# Arginines, a lysine and a row of leucines: an antibody Fv against a HEAT repeat protein

The residue that gives this site its character is an arginine. It sits on a helix of a bacterial HEAT repeat domain-containing protein, with a lysine and a second arginine close by, so much of the surface the antibody must cover is positively charged. Leucines line the neighboring stretch, and a glutamate marks the far edge. HEAT repeats are pairs of helices that stack side by side, which leaves helical faces like this one open to a binder.

All the structures here, and all the binding outcomes, are computed predictions; nothing was measured.

Target sequence: MNPELKNLIDSFDSLDPKGQIRLLRALEELDAIEAYDQVRHWFLKTKDEKVKDEALKTLKSFDRKLQKVERQEARYSAKIARPIDNIDPFKSPYGSGRMQ

Starting antibody, heavy and light variable domains: VH: EVQLVESGPALVKPTQTLTLTCSFSGFSLSTDGIHVSWIRQPPGKALEWLALIGLINGADYITYSSSLKTRLTISKDTSKSQVVLTMTNMDPVDTATYYCARVRESPNYQDDEIDLWGRGTLVTVSS VL: QPVLTQPPSASGTPGQRVTISCSGSSSIILVNSVSWYQQVPGTAPKLLIYGNNKRPSGVPDRFSGSKSATSASLAISGLQSEDEADYYCAAGDNGNPYAWVFGGGTKLTVL

Numbering simply runs along each chain as shown. The central arginine is target R22, its neighbors are K18 and R25, the leucines include L8 and L15, and the glutamate is E4. Each step below makes one swap in the running best, which at first is the starting antibody.

## The heavy-chain CDR-H3 over K18, R22 and R25

The first step is heavy-chain N108->D. N108 sits in CDR-H3, where its backbone hydrogen-bonds to target R25. The swap ranks lower than the starting antibody, which stays the running best. The model finds no pose for it that can be trusted, so there are no new contacts to read. An acid near an arginine sounds reasonable on charge alone, and the contacts don't explain why it falls short.

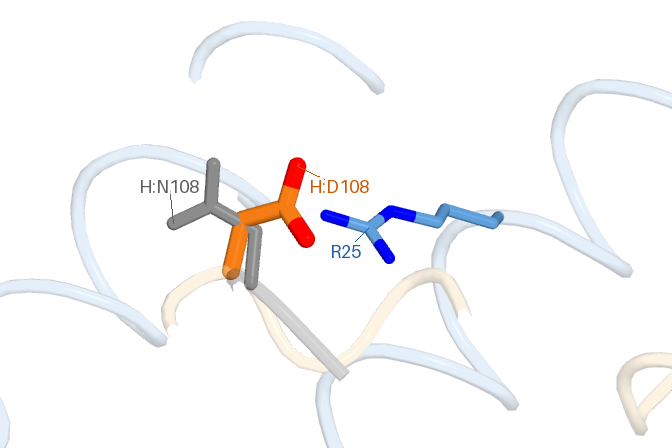
Close-up of heavy-chain N108->D near target R25, with the old side chain in gray, the new one in orange and the target in blue. Only one of the repeated predictions is pictured each time, with dashes for its possible hydrogen bonds; the discussion ignores those that don't recur across predictions.

Next comes heavy-chain D112->R, also in CDR-H3. D112 is an acid that forms salt bridges with both K18 and R22 of the target. By the score, the arginine version is far inferior, and the running best is unchanged. Again no reliable pose emerges. The likely reason is charge: a positive side chain replaces a negative one in front of two positive target residues.

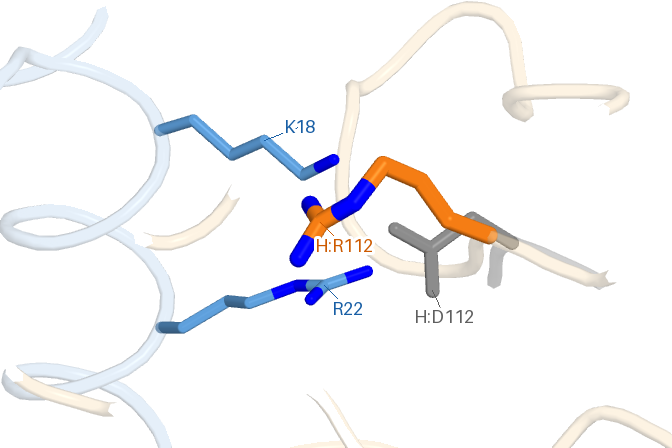
Close-up of heavy-chain D112->R laid onto the earlier design's pose, with target K18 and R22.

The same position is then given a small neutral side chain, heavy-chain D112->S. What is at stake is the same pair of salt bridges to K18 and R22. This variant is much less likely to bind, by the model, and it is not carried forward. Its pose is uncertain too. Serine is polar but uncharged, so it probably cannot replace the attraction the aspartate supplied.

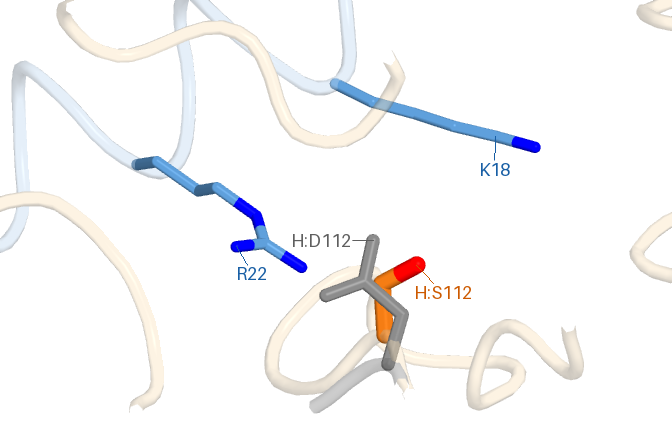
Close-up of heavy-chain D112->S, with target K18 and R22.

## The light-chain loops beside the leucines and E4

Now the light chain. The swap is light-chain V31->P in CDR-L1, where the valine packs against target R22. The predicted effect is strongly negative, and the running best stays put. No dependable pose comes out of the modelling. Proline is nonpolar like valine, so loss of greasy character is not an obvious cause, and the contacts leave the result unexplained.

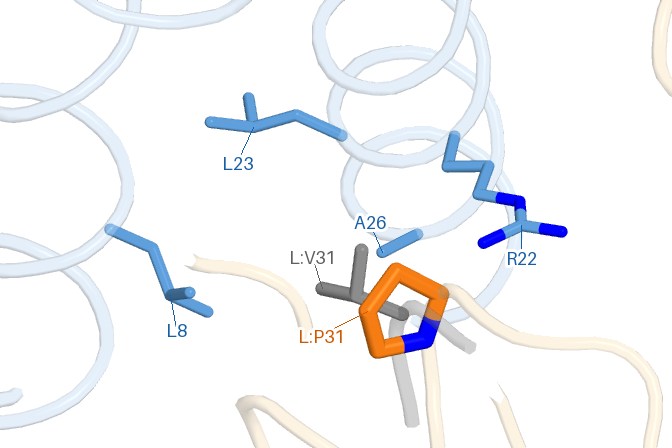
Close-up of light-chain V31->P, with target L8, R22, L23 and A26.

In CDR-L3, the next step is light-chain G95->F. The glycine has no side chain to offer and makes only a marginal contact with target L15. Predicted binding is improved, and the phenylalanine version becomes the running best. F95 now packs against L8 and L15, and its neighbor, light-chain N94, also packs on L8. A large aromatic ring next to leucines plausibly buries nonpolar surface that the glycine left uncovered.

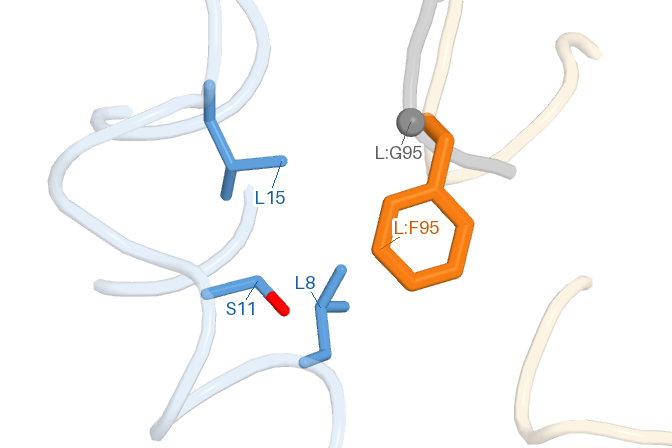
Close-up of light-chain G95->F, with target L8, S11 and L15.

Building on that, the step at the edge of the site is light-chain S26->G in CDR-L1. S26 hydrogen-bonds to target E4 through its backbone, not its side chain. The glycine version ranks higher and is carried forward as the new running best. G26 itself only grazes N2 and E4, but light-chain N94 now hydrogen-bonds to E4. That new bond may make up for the lost one, since the serine side chain was not the part holding E4.

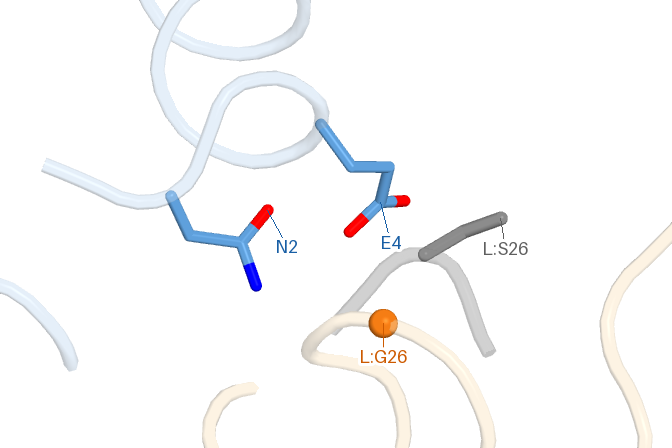
Close-up of light-chain S26->G, with target N2 and E4.

## The edges of the site: R25 and E4

Heavy-chain N108->D is now tried again, this time with light-chain F95 and G26 in place. As before, the asparagine's backbone hydrogen-bonds to target R25. The modified antibody is far inferior by the score, so N108 stays. This time there is a pose to inspect, and the backbone bond to R25 survives in it. Light-chain V31 gains packing on L8, while heavy-chain Q110 loses its packing on R22. That loss may contribute, but the contacts do not account for so large a drop; notably, the new acid forms no salt bridge with R25 in the model.

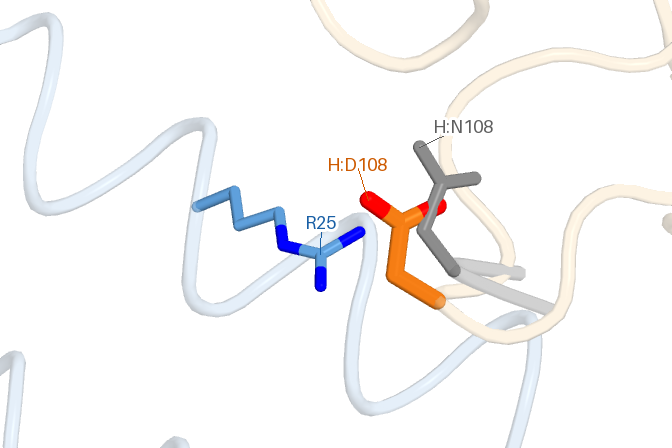
Close-up of heavy-chain N108->D in the later design, with target R25.

At the other edge, the swap is light-chain S27->D in CDR-L1. S27 hydrogen-bonds to target E4 with both its backbone and its side chain. By the model, the aspartate version is less likely to bind, and the running best is kept. D27 does find partners, hydrogen-bonding to N2 and to the backbone of L5, and light-chain G26 gains a backbone bond to E4. Against that, N94 loses its bond to E4 and light-chain P97 loses its packing on D16. The simplest inference is repulsion, because the new acid lies close to E4, which is also negative.

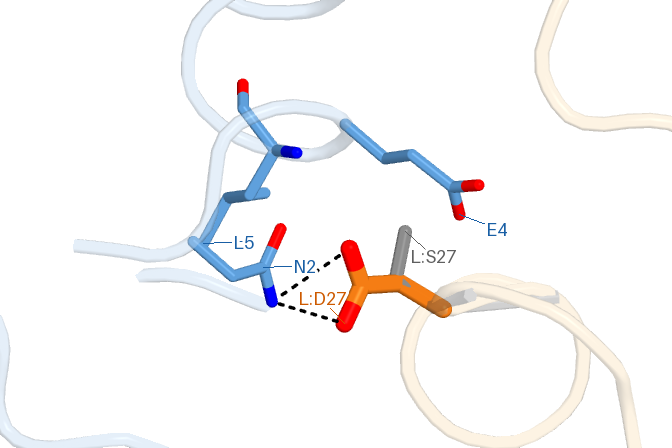
Close-up of light-chain S27->D, with target N2, E4 and L5.

## The light-chain CDR-L3 around K18 and R22

Light-chain P97->Q comes next. P97 is a compact nonpolar residue in CDR-L3 that packs against target D16, K18 and G19. Predicted binding is sharply reduced, and the proline remains. The model settles on no convincing pose, so there is no set of new contacts to compare. Glutamine is longer and more polar, and perhaps fits poorly where the proline lay against the target.

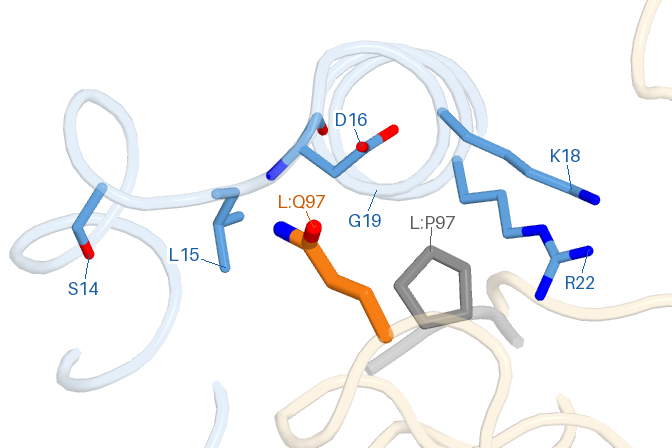
Close-up of light-chain P97->Q laid onto the earlier design's pose, with target S14, L15, D16, K18, G19 and R22.

A few residues away in the same loop, the step is light-chain G92->Q. G92 lies near target R22 but scarcely meets it. The predicted effect is positive, and the glutamine version becomes the running best. Q92 hydrogen-bonds to R22. A polar side chain now reaches an arginine where the glycine had none to offer, which is probably the source of the gain.

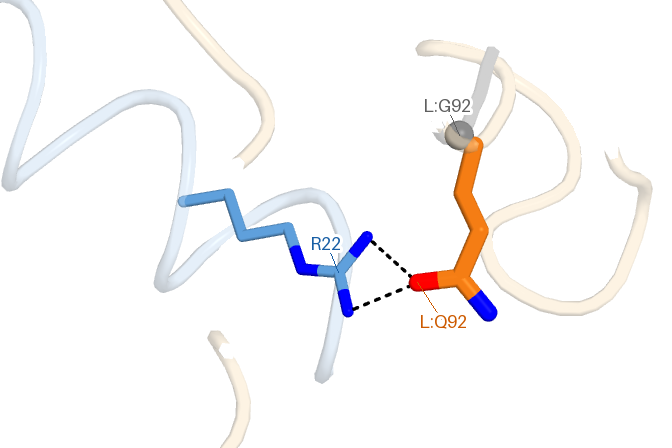
Close-up of light-chain G92->Q, with target R22.

Back at the proline, the swap is light-chain P97->D. In the current running best, P97 packs on target D16 and K18. The aspartate version ranks far lower and is dropped. D97 keeps no stable contact with the target. Nearby, light-chain S27 packs on L8, F95 packs on S11 and the Y98 side chain hydrogen-bonds to the backbone of G19, while N94 lets go of L8. An acid might have been expected to suit K18, but D16 is negative as well, and the proline's packing is gone.

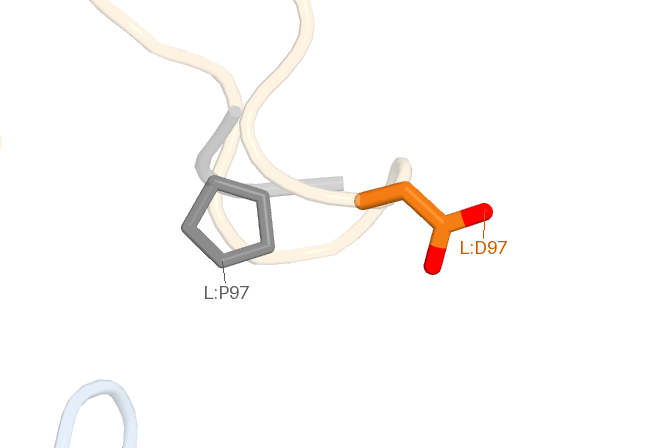
Close-up of light-chain P97->D, with the old binder laid onto the new pose and no target residue close enough to be drawn.

## Heavy-chain position 112, facing K18 and R22

Heavy-chain D112->N makes a narrow test, since asparagine is close to aspartate in size but carries no charge. The aspartate still forms salt bridges with target K18 and R22. By the score, the asparagine version is far inferior, and D112 is retained. No trustworthy pose results. With size nearly constant, the missing negative charge is the likeliest cause, in line with the serine and arginine versions.

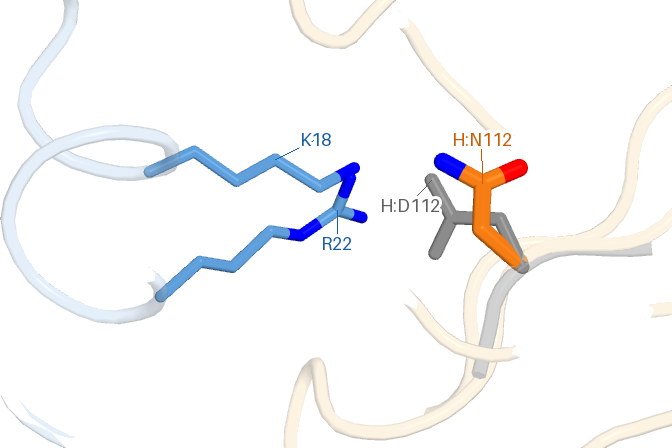
Close-up of heavy-chain D112->N laid onto the earlier design's pose, with target K18 and R22.

Heavy-chain D112->E asks the opposite question: the charge stays and the side chain grows longer. The starting point is the same pair of salt bridges, to K18 and R22. This one also ranks lower, though not by the wide margin of the other versions at this position, and the running best stands. E112 packs on K18 and keeps a salt bridge with it, but the one to R22 is lost. Around it, heavy-chain E105 loses its packing on K18, and Q110 shifts its packing from R22 to R25 while losing its hydrogen bond to R25. Light-chain S27 now packs on E4 and Q92 on R22. Negative charge alone seems not to be enough; the added length probably suits this spot less well.

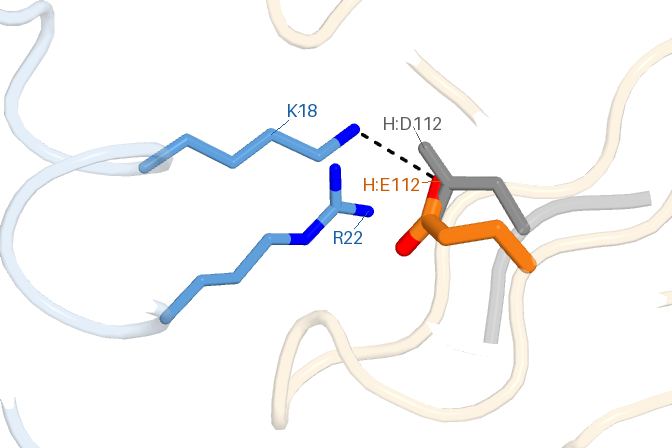
Close-up of heavy-chain D112->E, with target K18 and R22.

## Around R22, K50 and K18

Light-chain V31->E puts an acid where the valine packs on target R22. The model makes it much less likely to bind, and V31 is kept. E31 packs on L8 instead of R22, and no salt bridge to the arginine appears. Light-chain L30 gains packing on L8, but N94 and F95 both lose theirs, and heavy-chain Q110 comes off R22. A charged side chain against a leucine is a poor match in polarity, which may be part of the cost.

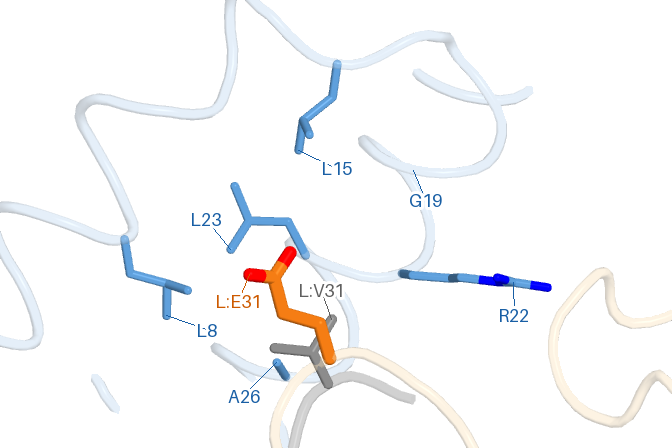
Close-up of light-chain V31->E, with target L8, L15, G19, R22, L23 and A26.

In CDR-H3, the next swap is heavy-chain Y109->H. Y109 packs on target I21 and K50, and its backbone hydrogen-bonds to R22. Predicted binding is essentially unchanged, so the tyrosine version stays the running best. H109 keeps all of those contacts and adds a hydrogen bond to K50. Both side chains are aromatic and can pack in a similar way, which may be why so little changes; the extra bond brings no visible gain.

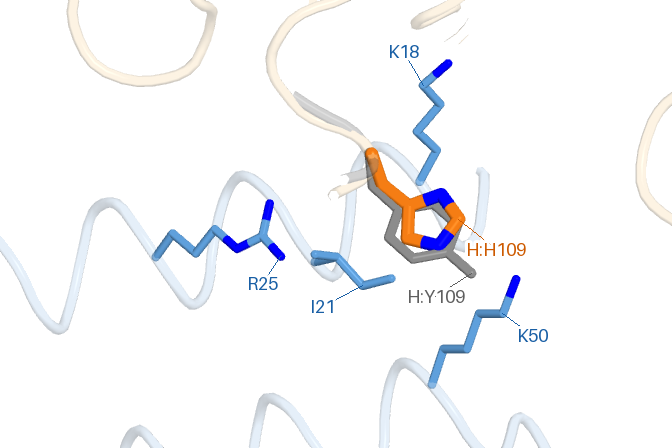
Close-up of heavy-chain Y109->H, with target K18, I21, R25 and K50.

Light-chain P97->E returns to the proline that packs on target D16 and K18. The predicted effect is strongly negative, and the proline stays. E97 holds no lasting contact with the target, and heavy-chain Q110 loses its packing on R22. As with the aspartate version, an acid near K18 does not make up for the lost packing, and the negative D16 may add to the trouble.

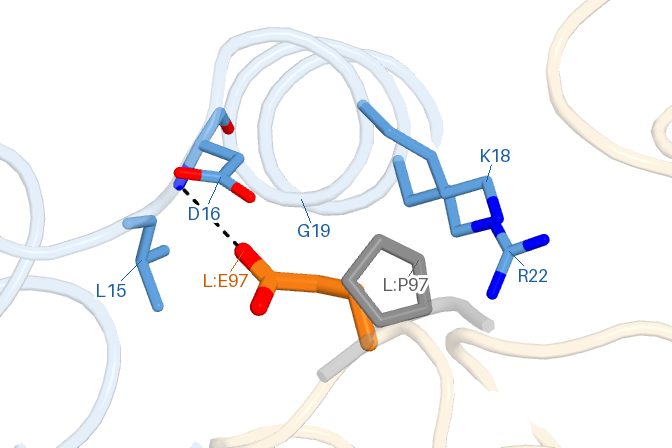
Close-up of light-chain P97->E, with target L15, D16, K18, G19 and R22.

The best design overall therefore carries three light-chain swaps, S26->G/G92->Q/G95->F, on an unchanged heavy chain. By the score it is far superior to the starting antibody.

Final antibody, heavy and light variable domains: VH: EVQLVESGPALVKPTQTLTLTCSFSGFSLSTDGIHVSWIRQPPGKALEWLALIGLINGADYITYSSSLKTRLTISKDTSKSQVVLTMTNMDPVDTATYYCARVRESPNYQDDEIDLWGRGTLVTVSS VL: QPVLTQPPSASGTPGQRVTISCSGSGSIILVNSVSWYQQVPGTAPKLLIYGNNKRPSGVPDRFSGSKSATSASLAISGLQSEDEADYYCAAQDNFNPYAWVFGGGTKLTVL

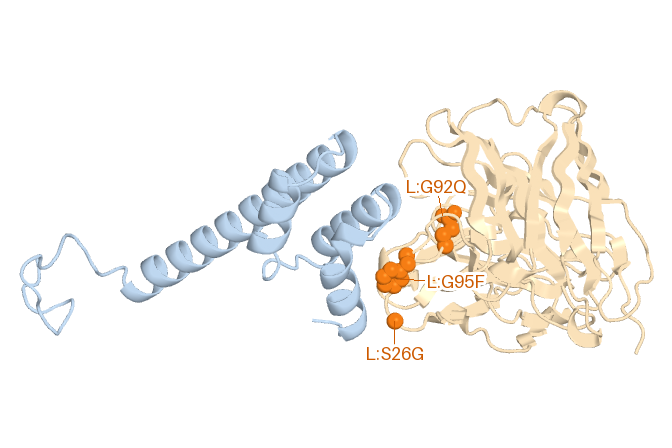
The whole final complex, with the target in pale blue, the binder in pale orange and the side chains that differ from the start as orange spheres.

## What this target wants from a binder

The predictions favor a short acid at heavy-chain 112, facing K18 and R22. Neutral and positive replacements there fare very badly, and even the longer glutamate falls behind. Heavy-chain 109 appears to want an aromatic side chain over I21 and K50, with tyrosine and histidine about equal. Heavy-chain 108 is best left as asparagine, although the reason is unclear.

On the light chain, the predictions favor proline at 97, packed beside D16 and K18, over glutamine or either acid. They favor valine at 31 over glutamate and also over proline, so being nonpolar is not sufficient there. A large aromatic at 95 suits L8 and L15, and a polar side chain at 92 suits R22, though each rests on a single swap. Near E4, glycine is favored at 26 and serine at 27, and a new acid is best avoided. The broader lesson is that positive charge on a target does not make every nearby position a place for an acid: here it is favored at heavy-chain 112, but not at light-chain 31 or 97.